# A VHH Nanobody against a Glyoxylase-like Metal-dependent Hydrolase

The target is a glyoxylase-like metal-dependent hydrolase from Actinomycetes, a member of the beta-lactamase superfamily II; the chain shown may be a single domain of it. The binder is a nanobody, a single antibody domain with three variable loops, CDR1 to CDR3. Residues are numbered sequentially along each chain as shown, not by an antibody scheme. Every structure and every outcome below is computed, and no binding has been measured.

Target sequence: MAVVDTAIWSGEPTFPVADAYAHVAEVAYWSGPIEQESALPHSAAARETIRLYGERLRSFEHHDEILPGVRALPATGHTPGHSAILLESAGERLLCVGDTFYDPLQVTNPGWATPWDLDHPASVATRRRILAWAADEQVLLHAYHLPFPGLGRVRRTATSFTWEPIR

Starting nanobody sequence: QVQLQESGGGLVQAGGSLRLSCAASAADFSKYSMGWYRQAPGKERAAAAAATSRGITFAADSVKGRFTISRDNAKNTVYLQMNSLKPEDTAVYYCAAYSYDVGYTPYWGQGTQVTVSS

Predicted complex (target, then binder):
């Protein structure tokens, strides 16, 4: 949900002429009552983003091809509609994992839930599934929270995984 | 290179508290993710808690709610507050530092002994 996060900072649309995209469950969650304390600081900005973009906020469901070569994959747990974005072009793939993990320590210890994830068991299950798939498929990942450029691959170890950054 | 020195270990009765400190000699301490590991007699070294370079904290299920990790980047120090100690917390506690600049291989301290008597 990168575009919604950007709008949080300004209270106005950061991209006044561009379309924004959000999973239907994200829109539903932020438009309703927010009971989890970790989400409350973001709720006003999320609702304002939804209001300001109006009809330019397009909804998607998981597995939709949002744009040519851009597919939303399920990655729930951090938020109800959290998505990984698969980019495919000319036989090459890049998976943008968003808030699936925040540090290589969570690649090595995938059971370590991020404290502010809204659904800890789901976020852990999502992390394990994405890491396993990425390792088996040898897909290049973009992990936003890791140091620039945040690109790397995942390798299986005897007991877990390891993050192999591209410099 | 990073050098790490743990302190604050000792003998304590079950139910008691200890605070471990780890002083780091590093040029840019703020870029390191810091961890506390422990090794009980006859066991492999296991992660107990971690504080990432961005201040995100994690704790193992066995210590969650009892141990709190914190860091002070101005003092190049990471702390482990250990409350409600149990005999099974008896271990050598090691501080670790991780940086992307040199791969993800940790630098280790020498360890400090914590002994919890019943």
């Amino acid at each position: 949900m990168a575009v919604v996060d950007t709008a949080i900072w300004s209270g106005e649309p950061t991209f006044p002429v561009a379309d924004a995209y959000a999973h239907v469950a994200e829109v539903a969650y932020w438009s309703g009552p927010i009971e989890q304390e970790s989400a409350l600081p973001h709720s006003a900005a999320a609702r304002e983003t939804i209001r300001l973009y109006g009809e330019r906020l397009r909804s998607f469901e998981h597995h939709d091809e949002i744009l040519p070569g851009v597919r939303a994959l399920p990655a729930t747990g951090h938020t109800p509609g959290h998505s990984a974005i698969l980019l495919e072009s000319a036989g090459e793939r890049l998976l943008c994992v968003g808030d699936t993990f925040y540090d290589p320590l969570q690649v090595t210890n995938p059971g370590w839930a991020t404290p502010w994830d809204l659904d800890h068991p789901a976020s852990v299950a999502t992390r394990r599934r994405i890491l396993a798939w990425a390792a088996d498929e040898q897909v290049l990942l973009h992990a936003y929270h890791l140091p620039f450029p945040g690109l790397g691959r995942v390798r299986r170890t005897a007991t877990s995984f390891t993050w192999e950054p591209i410099r | 290179q990073v050098q790490l020195q743990e302190s604050g270990g000792g003998l304590v009765q079950a139910g008691g508290s200890l605070r471990l400190s780890c002083a780091a000699s590093a040029a840019d301490f703020s870029k390191y993710s810091m961890g506390w590991y422990r090794q009980a007699p006859g066991k492999e070294r296991a992660a107990a808690a971690a504080a990432t370079s961005r201040g995100i904290t994690f704790a193992a299920d066995s210590v969650k709610g009892r141990f709190t990790i914190s860091r002070d980047n101005a003092k190049n120090t990471v702390y482990l507050q250990m409350n409600s100690l149990k005999p099974e917390d008896t271990a050598v506690y090691y501080c670790a530092a991780y940086s992307y600049d040199v791969g993800y291989t940790p630098y280790w301290g020498q360890g400090t002994q914590v002994t919890v008597s019943s």

The nanobody is modelled against a site built from loops and a short helical stretch of the target. Target Pro104, Leu105 and Gln106 lie in the helix; Tyr102, Asp103, Trp112, Ala113, Trp116, His145 and Pro147 lie in loops. The surface is largely aromatic and greasy, with Asp103 as an acidic point within it.

Binder Ala47, Ala50 and Phe58 rest against target Trp112, and Phe58 also reaches Gln106 and Ala113. Ile56 covers target Tyr102 and Trp116, while Arg54 hydrogen-bonds to His145. Ser33 in CDR1 hydrogen-bonds to Asp103, which Thr52 also touches. From CDR3, Tyr98 meets Leu105, Tyr100 meets Pro104 and Pro147, and Tyr104 combines a hydrogen bond to Asp103 with contacts to Pro104 and Leu105.

In each mutant below, the substitutions are made on the parent sequence, meaning the best design so far.

1. The first mutant carries S99D, in CDR3. Ser99 has no lasting contact with the target, so the substitution puts a negative charge beside the interface rather than in it. Following S99D, binding to the target is predicted to be enhanced, and Asp99 enters the parent sequence. Asp99 makes no steady contact either. The modelled changes are in its neighbours: binder Tyr100 now touches target Asp103, and binder Tyr104 gives up its hydrogen bond to Asp103 and gains contact with Trp163. An indirect effect on the loop is possible, but the contacts do not establish it.

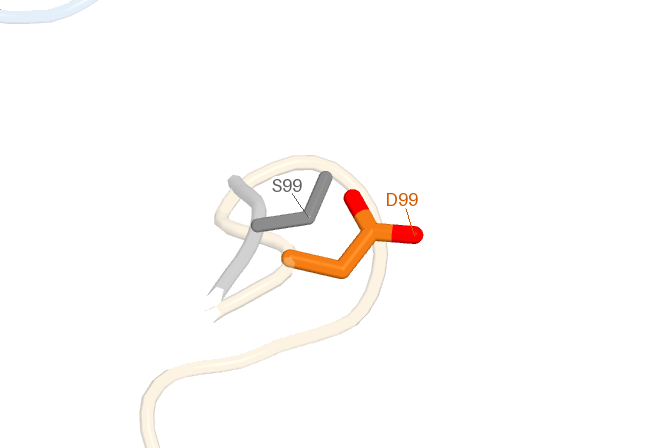
S99D in CDR3, with the old side chain in gray and the new one in orange; target residues are drawn in blue in these close-ups, but none is near enough to appear here. The close-ups each come from a single predicted structure, whose polar contacts are dashed; the text goes by what most predictions agree on, which may be fewer bonds.

2. The next mutant carries T52Y, in CDR2. Thr52 is a small side chain resting against target Asp103, and tyrosine replaces it with a much larger aromatic one. Due to T52Y, the interaction is predicted to be severely undermined, and the parent sequence stands. The model no longer places the nanobody reliably on the site, so there are no new contacts to interpret. The likely reason is size: a bulky ring may not fit where threonine does.

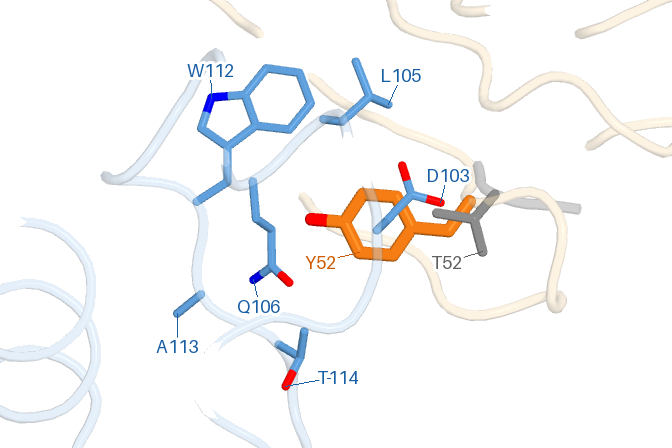
T52Y in CDR2, shown with target Asp103, Leu105, Gln106, Trp112, Ala113 and Thr114.

3. Here the substitution is Y98N, in CDR3. Tyr98 lays its aromatic side chain against target Leu105, a greasy helix residue; asparagine is smaller and strongly polar. For the Y98N mutant, the predicted affinity shows a large loss, and the parent sequence is kept. Again the modelled complex is too uncertain to yield contacts. Asparagine probably fails to replace the ring that covers Leu105.

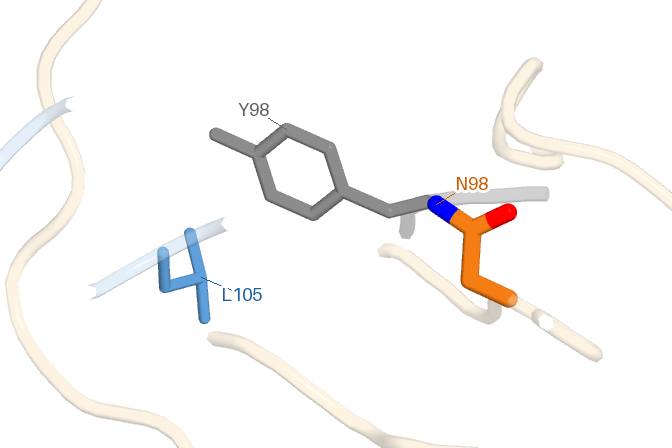
Y98N in CDR3, shown with target Leu105.

4. The same position is tested with Y98P. The parent residue is still Tyr98 against target Leu105, but the replacement is now nonpolar, compact and without an aromatic ring. Y98P is worth a look, because it is predicted to impair binding to the target badly; the parent sequence is unchanged. No dependable placement emerges here either. Since a nonpolar residue fares as poorly as a polar one, greasiness alone appears insufficient, and the missing aromatic ring is a plausible common cause.

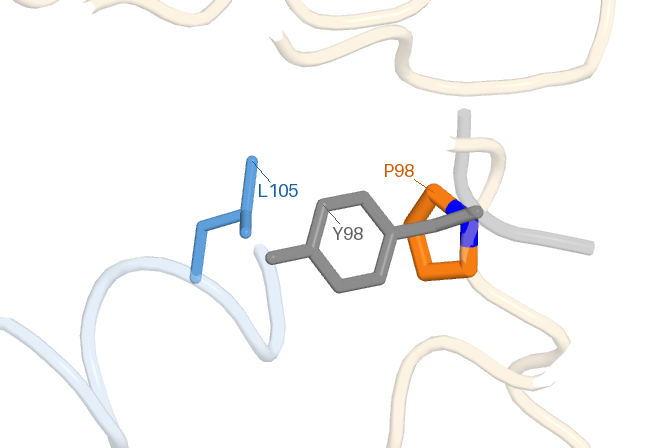
Y98P in CDR3, shown with target Leu105.

5. This mutant carries A50Y, in CDR2. Ala50 offers only a methyl group to target Trp112, and tyrosine adds a large ring at that point. Following A50Y, binding to the target is predicted to be greatly reduced, and Ala50 stays in the parent sequence. The model gives no trustworthy arrangement of the interface. Tyrosine could in principle pair well with tryptophan, so the likelier difficulty is bulk where the two chains already sit close together.

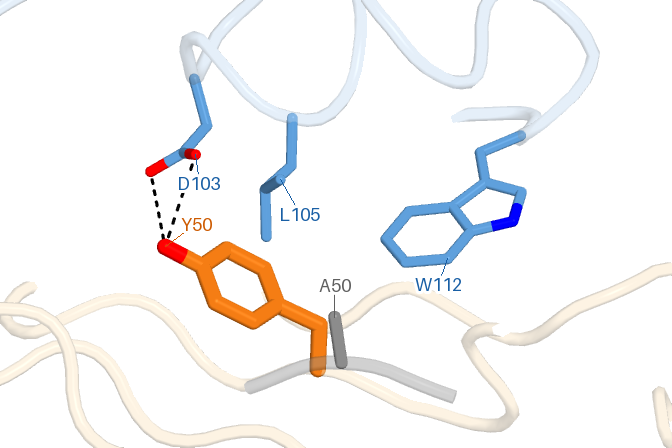
A50Y in CDR2, shown with target Asp103, Leu105 and Trp112.

6. Three substitutions come together: T57N in CDR2, with Y98H and Y104E in CDR3. Thr57 only grazes target Pro115, Tyr98 covers Leu105, and binder Tyr104 rests against target Pro104, Trp163 and Pro165. Due to T57N, Y98H and Y104E, the interaction is predicted to be reinforced, and all three join the parent sequence. Asn57 still grazes Pro115, and His98 keeps the contact with Leu105. Glu104 has only slight contact with target Thr162, Trp163 and Glu164. His98 retains an aromatic ring, which may explain why it is tolerated, but the gain cannot be assigned to any one of the three.

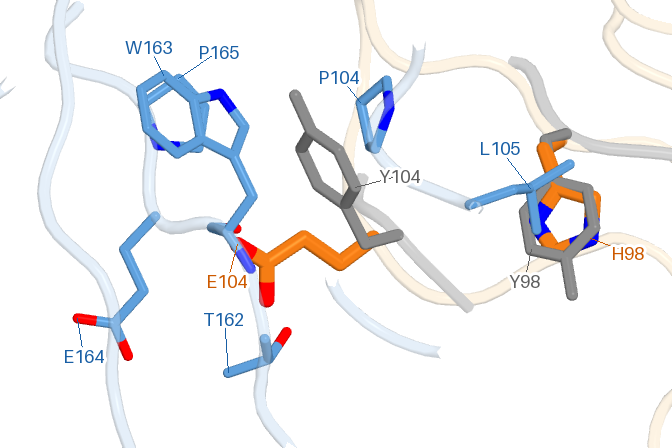
Y98H and Y104E in CDR3, shown with target Pro104, Leu105, Thr162, Trp163, Glu164 and Pro165.

7. The substitution here is T105D, near the end of CDR3. Thr105 has no steady contact with the target, so this is another charge placed outside the interface. For the T105D mutant, predicted affinity is at parity with the parent sequence, which is retained. Asp105 also stays clear of the target, although binder Tyr100 loses its contact with Pro147. The position itself is probably too remote to matter much.

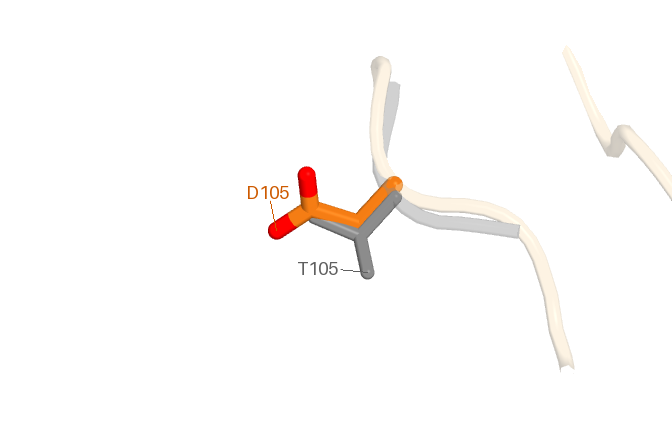
T105D in CDR3, with no target residue near enough to be drawn.

8. This mutant combines I56F and N57F in CDR2 with Y100L in CDR3. Ile56 covers target Tyr102, Pro115 and Trp116, and Asn57 grazes Pro115. Tyr100 does more: it hydrogen-bonds to Asp103, rests on Asp103, Pro104 and Pro147, and hydrogen-bonds through its backbone to Arg167. The combination I56F, N57F and Y100L is worth a look, because it is predicted to impair binding to the target severely; none is carried forward. Phe56 keeps Tyr102 and Trp116 but not Pro115, and Phe57 has no steady contact. Leu100 keeps only the two prolines. Leucine cannot make tyrosine's side-chain hydrogen bond, a likely contributor, though the three effects are not separated here.

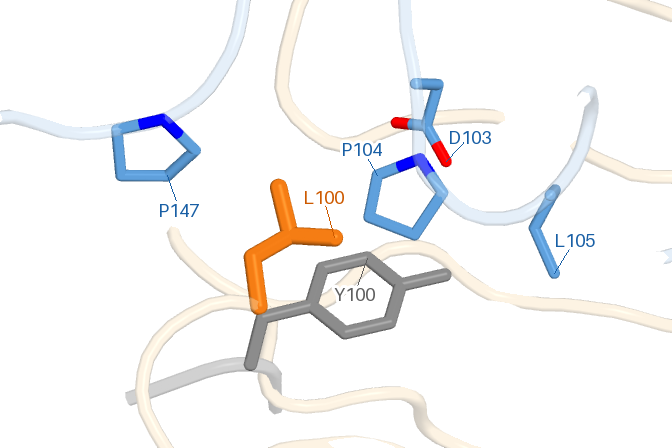
Y100L in CDR3, shown with target Asp103, Pro104, Leu105 and Pro147.

9. The substitution is D101Y, in CDR3. Asp101 is acidic and lies only marginally in contact with the basic target residue Arg167. Following D101Y, binding to the target is predicted to be essentially unaltered, and Asp101 remains in the parent sequence. Tyr101 settles against target Pro147, while the neighbouring Tyr100 loses its hydrogen bond to Asp103. The new nonpolar contact may offset the lost polar one.

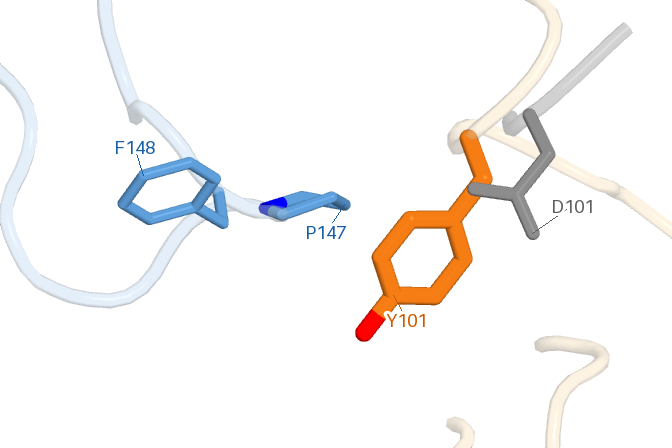
D101Y in CDR3, shown with target Pro147 and Phe148.

10. In this mutant the substitution is F58L, in CDR2. Phe58 sets its ring against target Gln106, Trp112 and Ala113; leucine is also greasy, but smaller and not aromatic. Due to F58L, the interaction is predicted to be heavily undermined, so Phe58 is kept. Leu58 still meets Gln106 and Trp112, exchanges Ala113 for Thr114, and is joined at Trp112 by binder Tyr37. With so many contacts surviving, the contact pattern explains little; loss of the aromatic ring facing tryptophan is the likeliest reason.

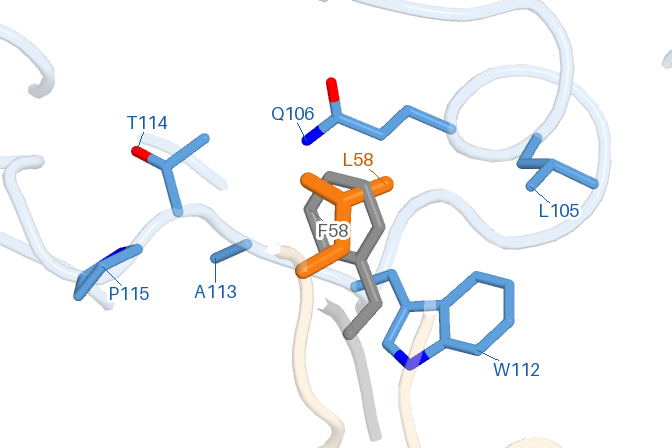
F58L in CDR2, shown with target Leu105, Gln106, Trp112, Ala113, Thr114 and Pro115.

11. The substitution is S33P, in CDR1. Ser33 hydrogen-bonds to target Asp103, and proline has no side-chain group able to do so. For the S33P mutant, a large loss of affinity is predicted, and the parent sequence is unchanged. Pro33 turns to Leu105 instead, and binder Tyr100 loses Pro147. The missing hydrogen bond to an acidic residue is a reasonable explanation.

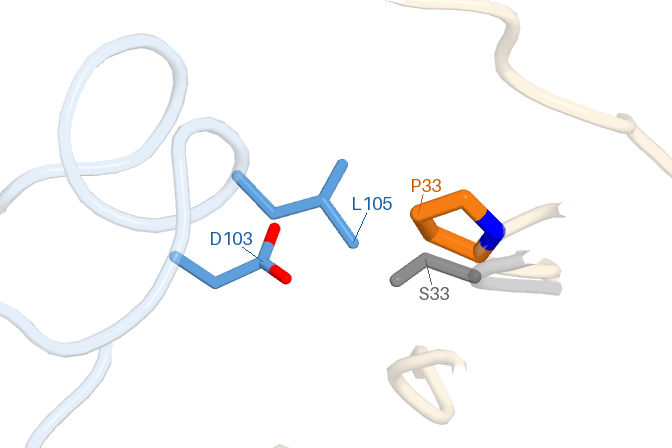
S33P in CDR1, shown with target Asp103 and Leu105.

12. The same position now receives S33T. Threonine keeps the hydroxyl group that serine uses with target Asp103 and adds one methyl group. S33T is worth a look, because it is not predicted to move binding to the target appreciably; the parent sequence keeps Ser33. Thr33 preserves the hydrogen bond to Asp103. Keeping the hydroxyl probably matters more here than the small increase in size.

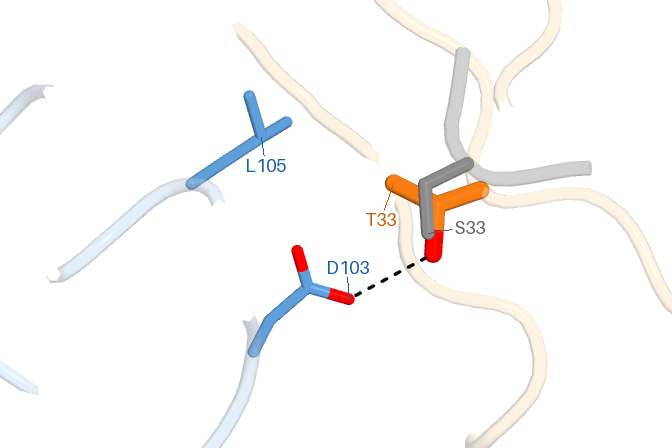
S33T in CDR1, shown with target Asp103 and Leu105.

13. Position 100 is now changed alone, with Y100T. Tyr100 still hydrogen-bonds to target Asp103, rests on Asp103, Pro104 and Pro147, and reaches Arg167 through its backbone. Following Y100T, binding to the target is predicted to be reduced, plainly but not drastically, and Tyr100 stays. Thr100 keeps Pro104 and Pro147 but loses both hydrogen bonds and the contact with Asp103. Threonine has a hydroxyl too, so the likely deficit is tyrosine's size and ring.

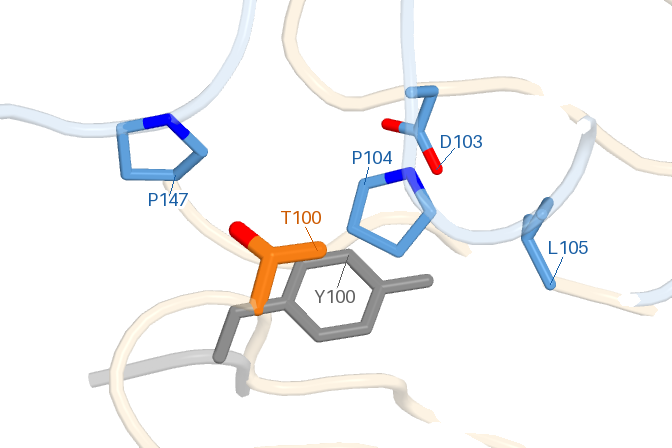
Y100T in CDR3, shown with target Asp103, Pro104, Leu105 and Pro147.

14. The substitution is E104D, in CDR3. Binder Glu104 lies lightly against target Thr162, Trp163 and Glu164; aspartate keeps the negative charge on a shorter side chain. Due to E104D, the interaction is predicted to be all but undisturbed, and Glu104 remains in the parent sequence. Asp104 hydrogen-bonds to Thr162, and Asp101 gains a backbone hydrogen bond to Arg167. These additions bring no predicted advantage, for reasons the contacts do not show; the conserved charge may account for the similarity.

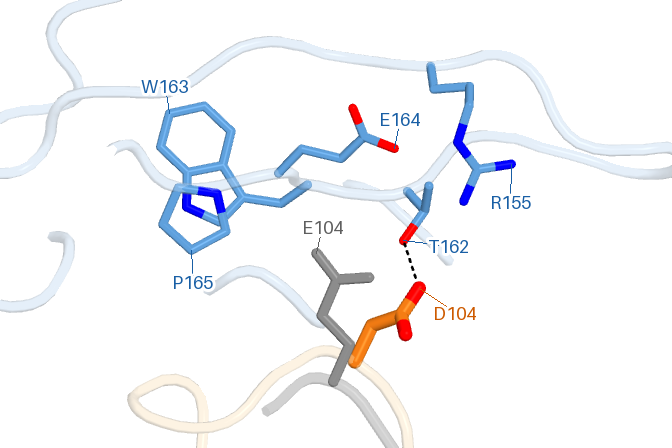
E104D in CDR3, shown with target Arg155, Thr162, Trp163, Glu164 and Pro165.

15. This mutant carries G103P, in CDR3. Gly103 has no side chain to offer and only grazes target Arg167, whereas proline adds a compact nonpolar ring. For the G103P mutant, a gain in affinity is predicted, and Pro103 enters the parent sequence. Pro103 rests on target Pro165. Tyr100 exchanges its hydrogen bond to Asp103 for one to Trp163, and also touches Trp163 and Leu146. The added nonpolar contact probably helps.

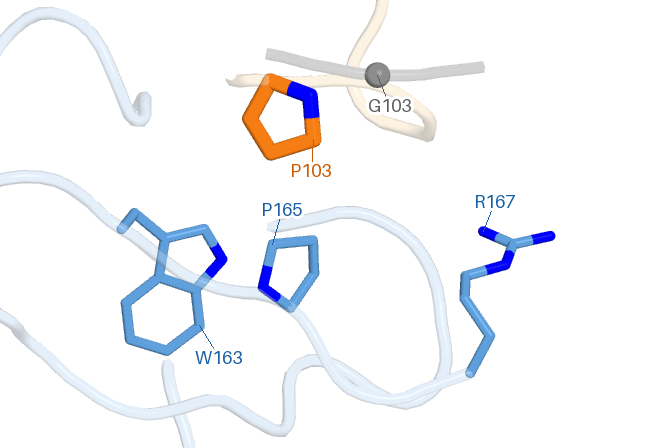
G103P in CDR3, shown with target Trp163, Pro165 and Arg167.

The best design overall is this last mutant, which carries T57N, Y98H, S99D, G103P and Y104E relative to the start. Its predicted binding is far better than that of the starting nanobody, and its modelled interface is confident.

Final nanobody sequence: QVQLQESGGGLVQAGGSLRLSCAASAADFSKYSMGWYRQAPGKERAAAAAATSRGINFAADSVKGRFTISRDNAKNTVYLQMNSLKPEDTAVYYCAAHDYDVPETPYWGQGTQVTVSS

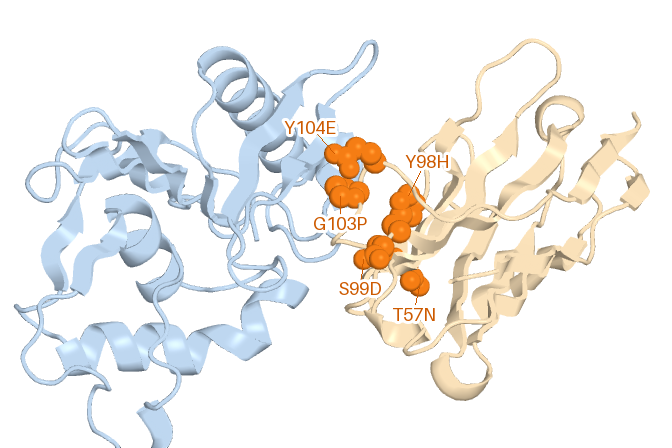
The whole final complex, with the target in pale blue, the binder in pale orange, and the side chains that differ from the start as orange spheres.

What this target wants from a binder, as far as the predictions show, is a close fit around target Trp112, a polar partner for Asp103, and an aromatic CDR3. Near Trp112, they favor alanine at binder position 50 and phenylalanine at 58; a bulky residue at 50 or a merely aliphatic one at 58 is best avoided. Facing Asp103, they favor a small hydroxyl-bearing residue at 33, either serine or threonine, but not proline. Threonine suits position 52, where tyrosine does not.

In CDR3, position 98 calls for a ring against Leu105. Tyrosine serves, and histidine is accepted in combination, while asparagine and proline fail. Position 100 favors tyrosine: threonine alone weakens predicted binding, and leucine appears only in a failing combination. Proline at 103 is favored against Pro165, and aspartate at 99 helps without a clear contact to explain it.

Some advice must stay tentative. Glutamate and aspartate perform alike at 104, but glutamate arrived with two other changes, and it sits near the like-charged target Glu164. The separate effects of asparagine at 57, and of phenylalanine at 56 and 57, are unresolved. Positions 101 and 105 tolerate the changes tried, so they offer less leverage than the residues that carry the interface.